Target, a bacterial DUF1667 domain-containing protein: MSKKVIITCINCPMGCEVELTVENEKIISIEGNRCPAGKEYVKEEYYNPTRILTTTMRVKNGVLPVIPVKSSKPIPKNKLKEAMIKTAEKEIEAPIRINEVLIENIVDTEADIVASRSLDKNL

Starting design, a 64-residue minibinder: GSDEEFIAKFKEKLEKALEEDDEDAAEKAAEILTEFLEQNKSKKMAELLTKLFNAIILMKMLRD

Structure prediction before any mutation:
């Protein structure tokens, strides 16, 4: 049985809503794109979705015991849980500055984990 | 207890911010976590809030 999936193409200012018909986890039709780039964008997003990872890291000697962090760029959706687990296993030393790289190349994604805010050292 | 009410407020506020689903939802979520950590700095509460934060965020990212 087929299903319909809608993905918004962000390749151009039009923001086309592209409708995919999927059967057996394969795209069998694509409608609503205004250009070839839109068609390729939604195919890639459907087969290989990516997201910005948002999570936390433990902090040693900080005014707070944890800090919010994020990935420097979108990472594969199927790696989000692994990246979150690896990030949770690490503890970092305060002080921390916003956008400081805390982990390089998280789970071989070429994305870094960076601080979402600054955090001062505890006295 | 009062800890249960505190955690419930955190969960509700976080889920509402993520439901609005705009481009700054992650920044709002980070601010919410920080606000609640400032209000109760115990290690036990930080651990609970962190686990809840990560679980809710992960579910949102996987759903979207």
């Amino acid at each position: 049985m087929s299903k319909k999936v809608i993905i918004t193409c962000i390749n151009c200012p039009m923001g086309c809503e592209v409708e995919l018909t999927v059967e057996n986890e394969k795209i069998i039709s694509i409608e609503g794109n205004r250009c070839p780039a839109g068609k390729e964008y939604v195919k890639e997003e459907y087969y290989n979705p990516t997201r910005i990872l948002t999570t936390t890291m433990r902090v040693k000697n900080g005014v707070l015991p944890v800090i919010p962090v994020k990935s420097s760029k979108p990472i594969p959706k199927n790696k989000l849980k692994e990246a979150m687990i690896k990030t949770a296993e690490k503890e970092i030393e305060a002080p921390i500055r916003i956008n400081e790289v805390l982990i390089e190349n998280i789970v071989d994604t070429e994305a870094d984990i960076v601080a979402s805010r600054s955090l001062d050292k505890n006295l | 207890g009062s800890d249960e009410e505190f955690i419930a407020k955190f969960k509700e506020k976080l889920e509402k911010a993520l439901e609005e689903d705009d481009e700054d939802a992650a920044e709002k979520a980070a601010e919410i976590l920080t606000e609640f950590l400032e209000q109760n700095k115990s290690k036990k509460m930080a651990e609970l809030l962190t686990k809840l934060f990560n679980a809710i965020i992960l579910m949102k990212m996987l759903r979207d």

The site covered target strand residues T54, T55, T56, V66 and P68, loop residues including R51, L53, L64, P65 and R117, and helical K77, L80, K81 and M84. The binder met it with helices 2 and 3 and its tail. Structures and binding changes alike were computed, not measured. Each step was compared with the reference, the best design so far, and every swap was in the binder.

The first step paired A26R and L33Q in helix 2, where A26 rested on target T54 and L33 grazed target T56. The predicted call: worse. R26 stayed on T54 and Q33 hydrogen-bonded to T56, but binder T50 lost T56 and binder F53 lost T54. The new bond may have come at the expense of helix 3 packing.

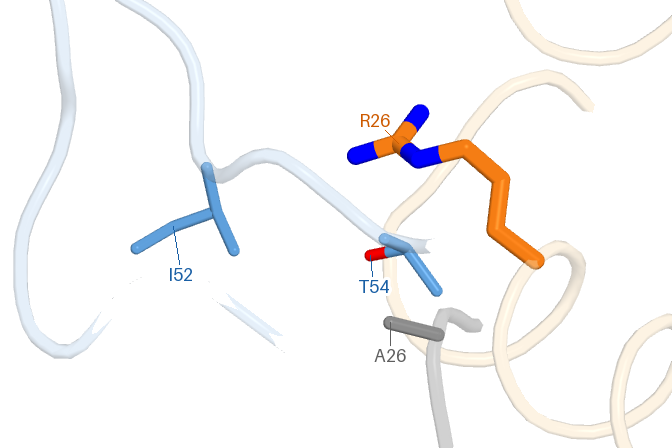
A26R beside target I52 and T54, with the old side chain gray, the new one orange and the target blue. Each close-up shows one of several predicted models, with close polar atoms joined by dashes; the discussion ignores those that don't recur across predictions.

I57V and L62W altered helix 3, where I57 lay against target T54 and L62 made a backbone hydrogen bond to target K77. Introduced together, they impaired predicted binding. Both contacts survived and W62 also leaned on K77, leaving the loss unexplained.

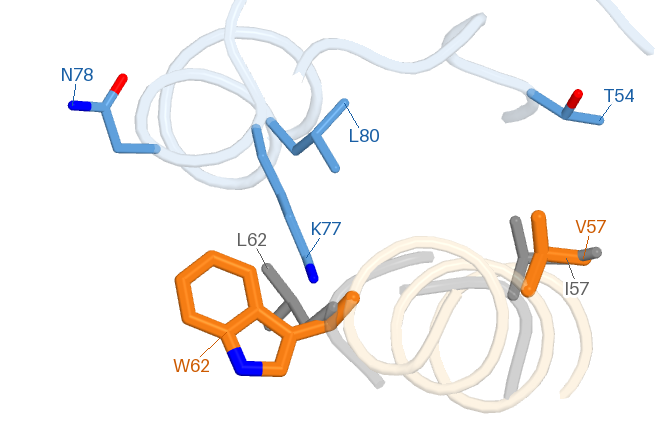
L62W and I57V with target T54, K77 and L80.

A30L and A46Q enlarged alanines that touched target P68 and P65, respectively. The model suggested far lower affinity and could not place the binder reliably. One or both positions may have lacked room.

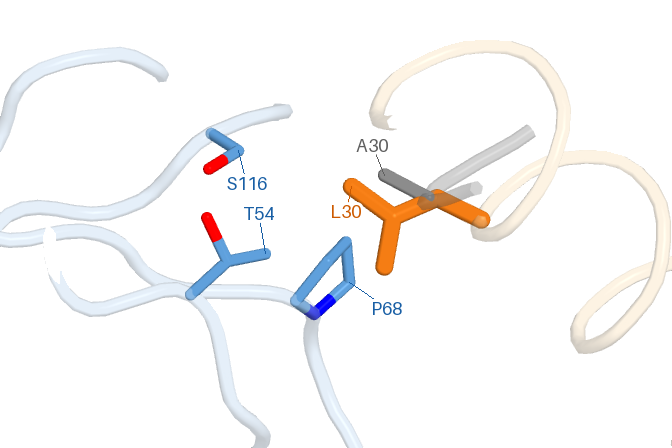
A30L with target T54, P68 and S116.

Next came N54D and L58Y. N54 hydrogen-bonded to target T55 and T56, while L58 nestled among target L80, K81 and M84. This variant was a drop, predicted to bind worse. D54 kept the bonds and Y58 lost L80. Burying a charge at 54 could have been costly.

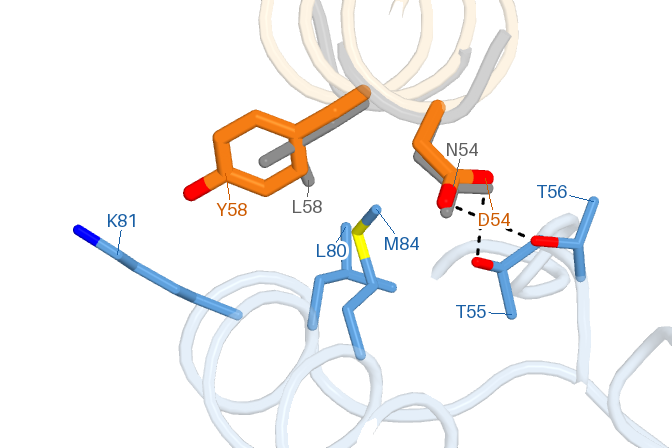
N54D and L58Y with target T55, T56, L80, K81 and M84.

T34M lengthened a helix 2 residue lying against target R117. The modelled interaction was essentially preserved. M34 also reached target L64 and P68, and binder E31 formed a salt bridge with R117, but the extra contact brought no clear benefit.

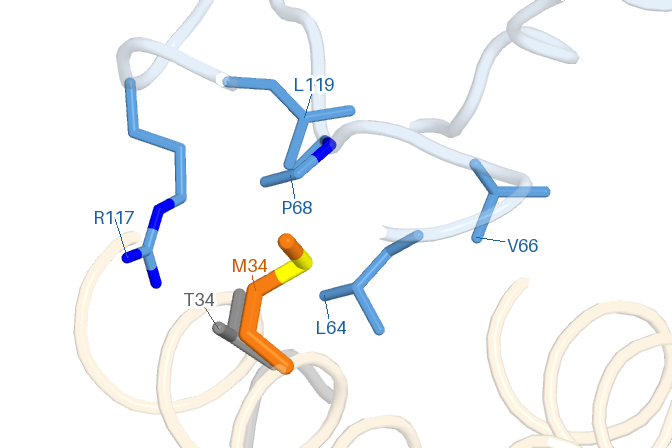
T34M with target L64, P68 and R117.

L58I reshaped the leucine that met target L80, K81 and M84. The computed call: worse. I58 lost K81, perhaps because branching close to the backbone suited this patch poorly.

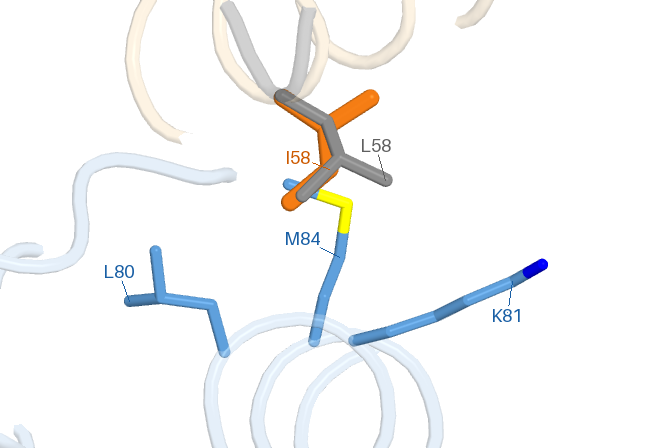
L58I with target L80, K81 and M84.

E38Y replaced a helix 2 glutamate resting on target L64. It had no appreciable effect on predicted binding. Y38 touched the same leucine, so the ring apparently offered little more than the glutamate's carbon chain.

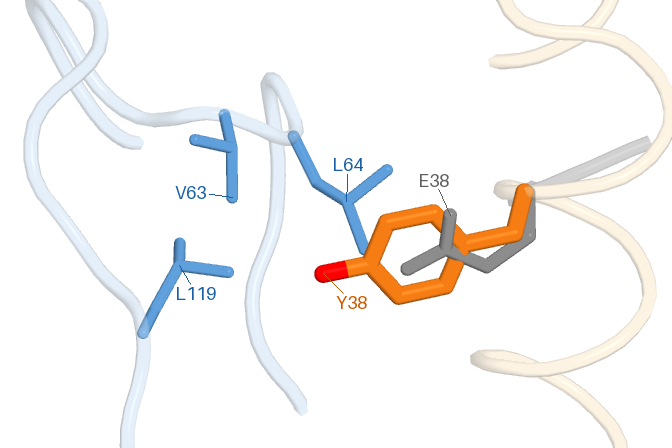
E38Y with target V63, L64 and L119.

L58Y was then tried alone, again replacing the leucine against target L80, K81 and M84. The model left affinity about where it was. Y58 kept all those partners. Its tolerance here pointed to N54D, alone or in combination, as the liability in the earlier pair.

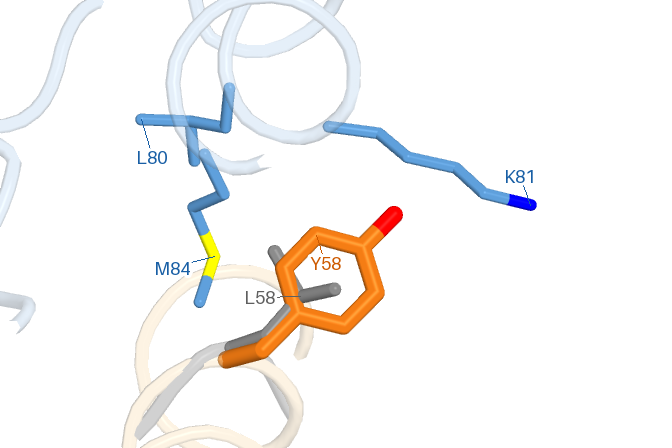
L58Y with target L80, K81 and M84.

M61F put a ring in helix 3 where methionine lay against target L53 and L80. It was a drop, with weaker predicted binding. F61 traded L53 for target R51 and made a backbone bond to target K77, while binder L62 lost its own and binder D64 switched from R51 to K77. The rigid ring probably fitted less well than the flexible chain.

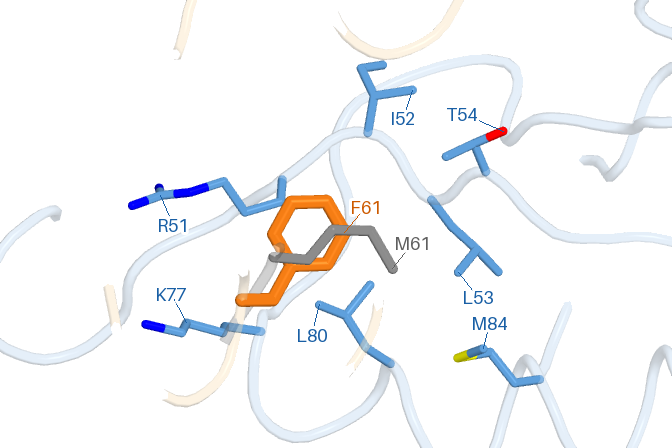
M61F with target R51, L53, K77 and L80.

L33A and F53L shrank two side chains: L33 brushed target T56, and F53 spanned target T54, T55 and T56. The computed interaction was greatly weakened. A33 made no lasting contact and L53 only skimmed T56, which also lost its contact with binder T50 and its bond to binder N54. The pair likely hollowed out the center of the interface.

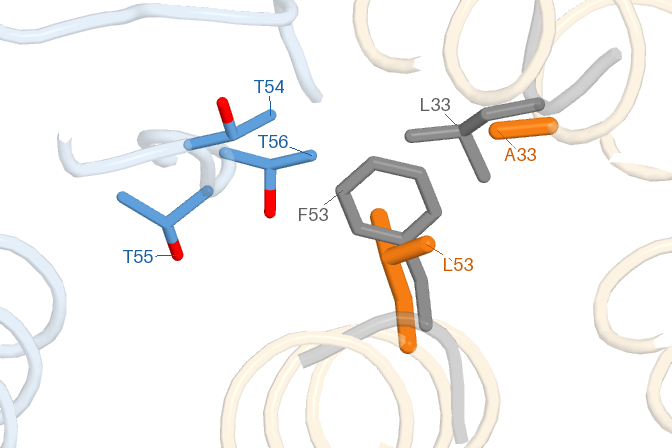
F53L and L33A with target T54, T55 and T56.

F53Y and L62N changed that same phenylalanine and the leucine whose backbone bonded to target K77. The predicted call: far worse. Y53 lost target T54, and N62 lost the bond. A hydroxyl may have been unwelcome against the strand, though either swap could have been responsible.

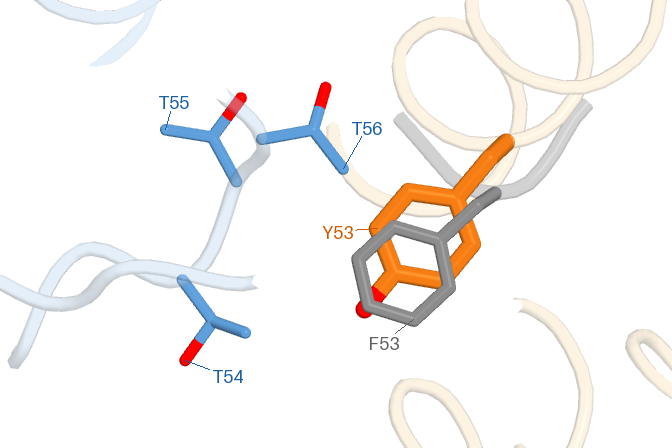
F53Y with target T54, T55 and T56.

A26K extended the alanine on target T54. Introduced into the binder, it improved predicted binding and became the reference. K26 kept T54 and hydrogen-bonded to the backbone of target I52, although binder N54 lost target M84. Lysine's carbon chain could cover the threonine while its amine reached a carbonyl. That bond, which R26 had not made, plausibly explained the gain.

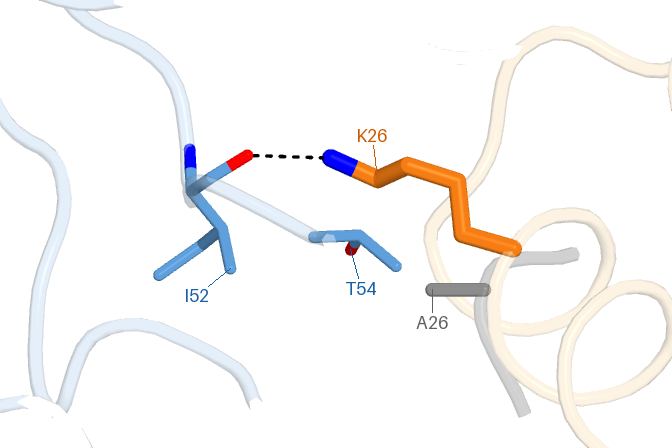
A26K with target I52 and T54.

A30M and I57V, made with K26 in place, changed residues touching target P68 and T54, respectively. The model suggested much lower affinity. M30 spread to target T54 and S116, while V57 stayed on T54. As with A30L, crowding at 30 was plausible but not isolated.

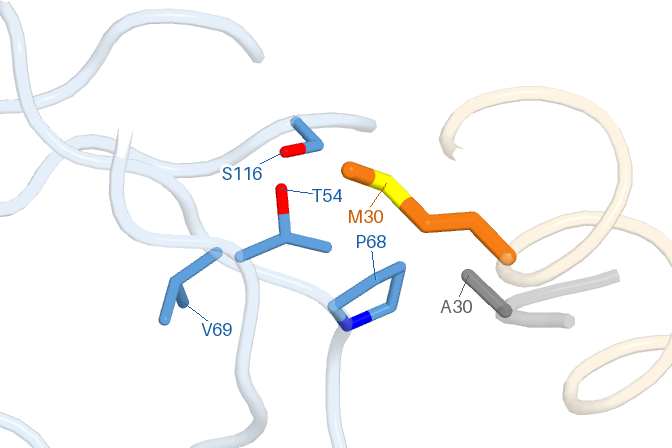
A30M with target T54, P68 and S116.

L58K and D64Y followed. L58 now rested on target K81 and M84, and the terminal D64 made a backbone bond to target R51. The variant was a drop, predicted to bind far worse. K58 kept only M84, Y64 traded the bond for glancing contacts, and binder M61 left target L80. Repulsion between K58 and K81, or a displaced tail, may have contributed.

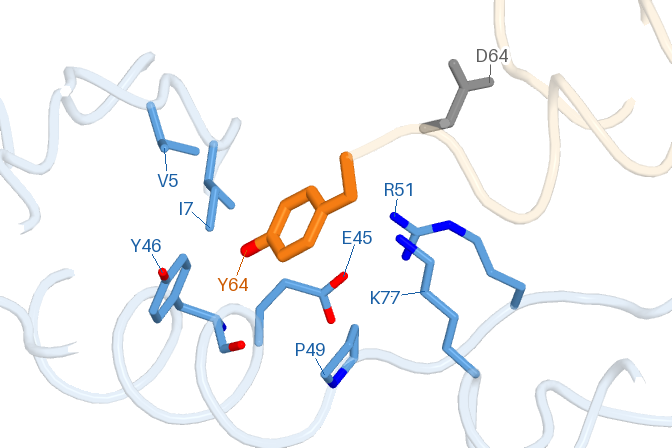
D64Y with target V5, I7, P49, R51 and K77.

M61E charged a position that touched target L53, T54 and L80. The modelled interaction was weakened. E61 gained a salt bridge with target R51 but lost L53 and T54. As with phenylalanine, reaching R51 seemed poor compensation for leaving L53.

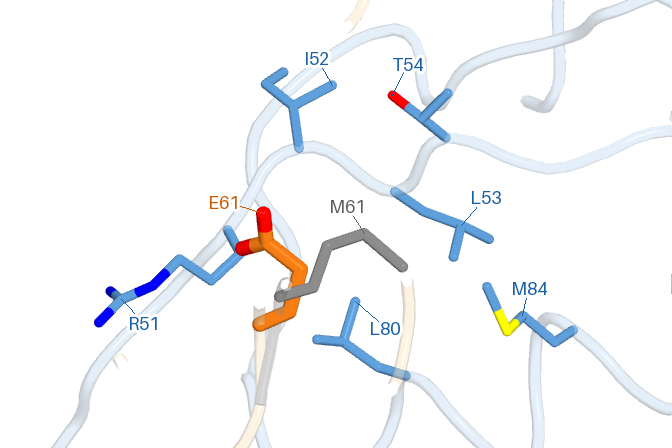
M61E with target R51, L53, T54 and L80.

K26I and L62F replaced the residues bonded to target I52 and K77, respectively. The computed call: far worse. No dependable binding arrangement emerged. Isoleucine could not supply the lysine's hydrogen bond, but F62 may also have mattered.

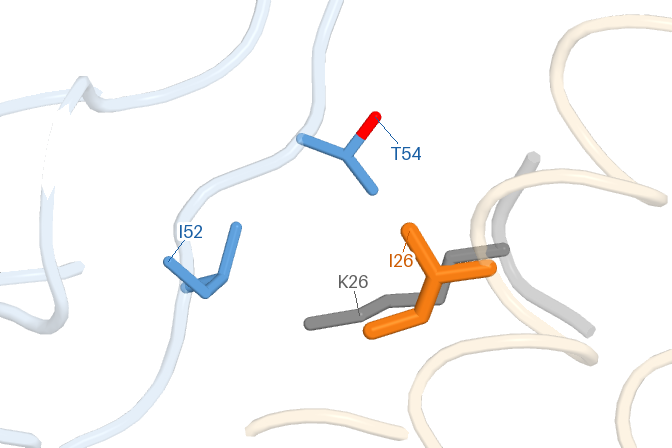
K26I with target I52 and T54.

A46T modestly enlarged a helix 3 alanine that by now only grazed target P65. It had little effect on predicted binding. T46 settled against P65 and binder K41 bonded to the backbone of target V63, while binder T34 lost target R117 and binder T50 lost target T56. Gains and losses may have cancelled.

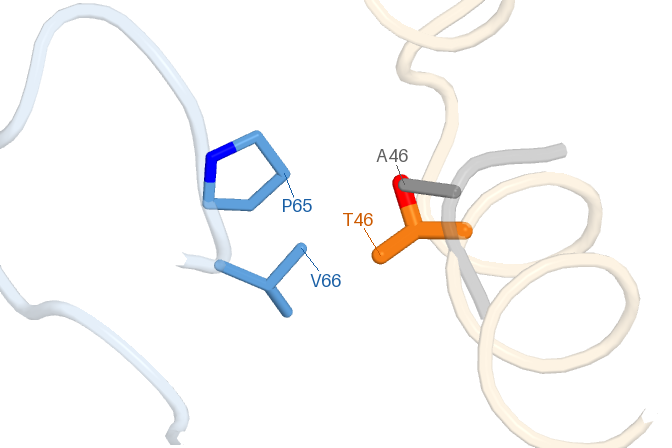
A46T with target P65 and V66.

E38L and I57V changed residues against target L64 and T54, respectively. The model suggested lower affinity. Both contacts persisted, so they offered no explanation. Every pair containing I57V had lost ground, making the shorter side chain a suspect, though it was never tested alone.

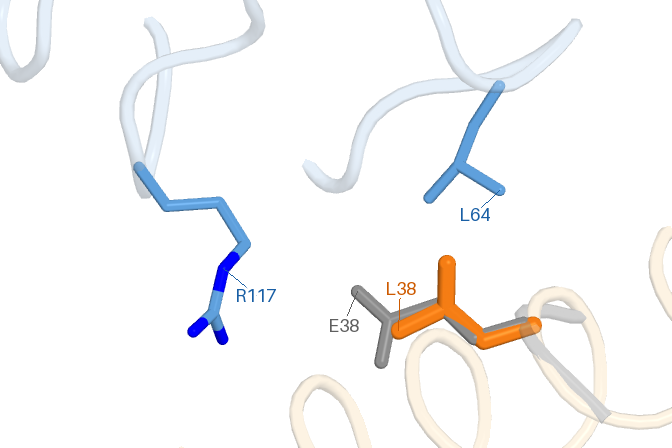
E38L with target L64 and R117.

E27D and I56L altered a helix 2 glutamate that skimmed target K70 and a helix 3 isoleucine with no persistent target contact. The variant was a keeper, predicted to bind better, and became the reference. D27 still only skimmed K70 and L56 made no lasting contact, so the interface did not explain the gain, and neither swap could be credited alone.

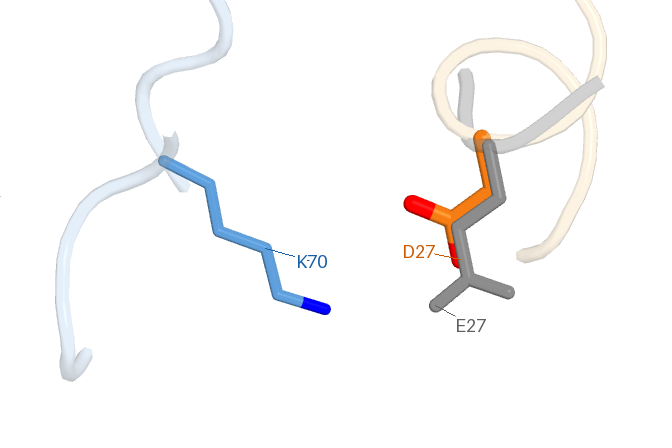
E27D with target K70.

The best design carried A26K, E27D and I56L, and was predicted to bind far better than the start, with a confidently modelled interface: GSDEEFIAKFKEKLEKALEEDDEDAKDKAAEILTEFLEQNKSKKMAELLTKLFNALILMKMLRD

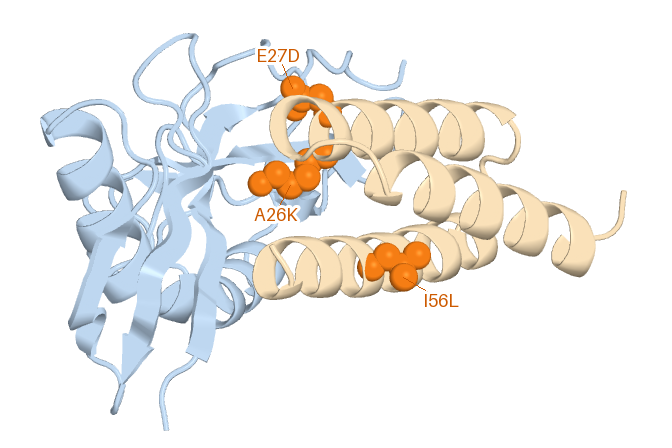
The final complex, target pale blue and binder pale orange, with side chains that differ from the start as orange spheres.

The predictions favored a binder that covers the target's T54 to T56 strand closely, with phenylalanine at 53, a neutral hydrogen-bonding asparagine at 54 and isoleucine at 57. They also favored a small residue at 30 against target P68. These preferences rested on paired swaps and were therefore tentative.

Single swaps gave firmer support to lysine at 26, reaching the backbone of target I52, to flexible, nonpolar methionine at 61 against target L53 and L80, and to leucine or tyrosine at 58 against target K81 and M84. Positions 34, 38 and 46 each tolerated a substitution without gain, and the best design held D27 and L56 together. The predictions argued against isoleucine at 58, a ring or an acid at 61, and probably bulk at 30 or anything that disturbed the backbone bonds from binder L62 and D64 to target K77 and R51.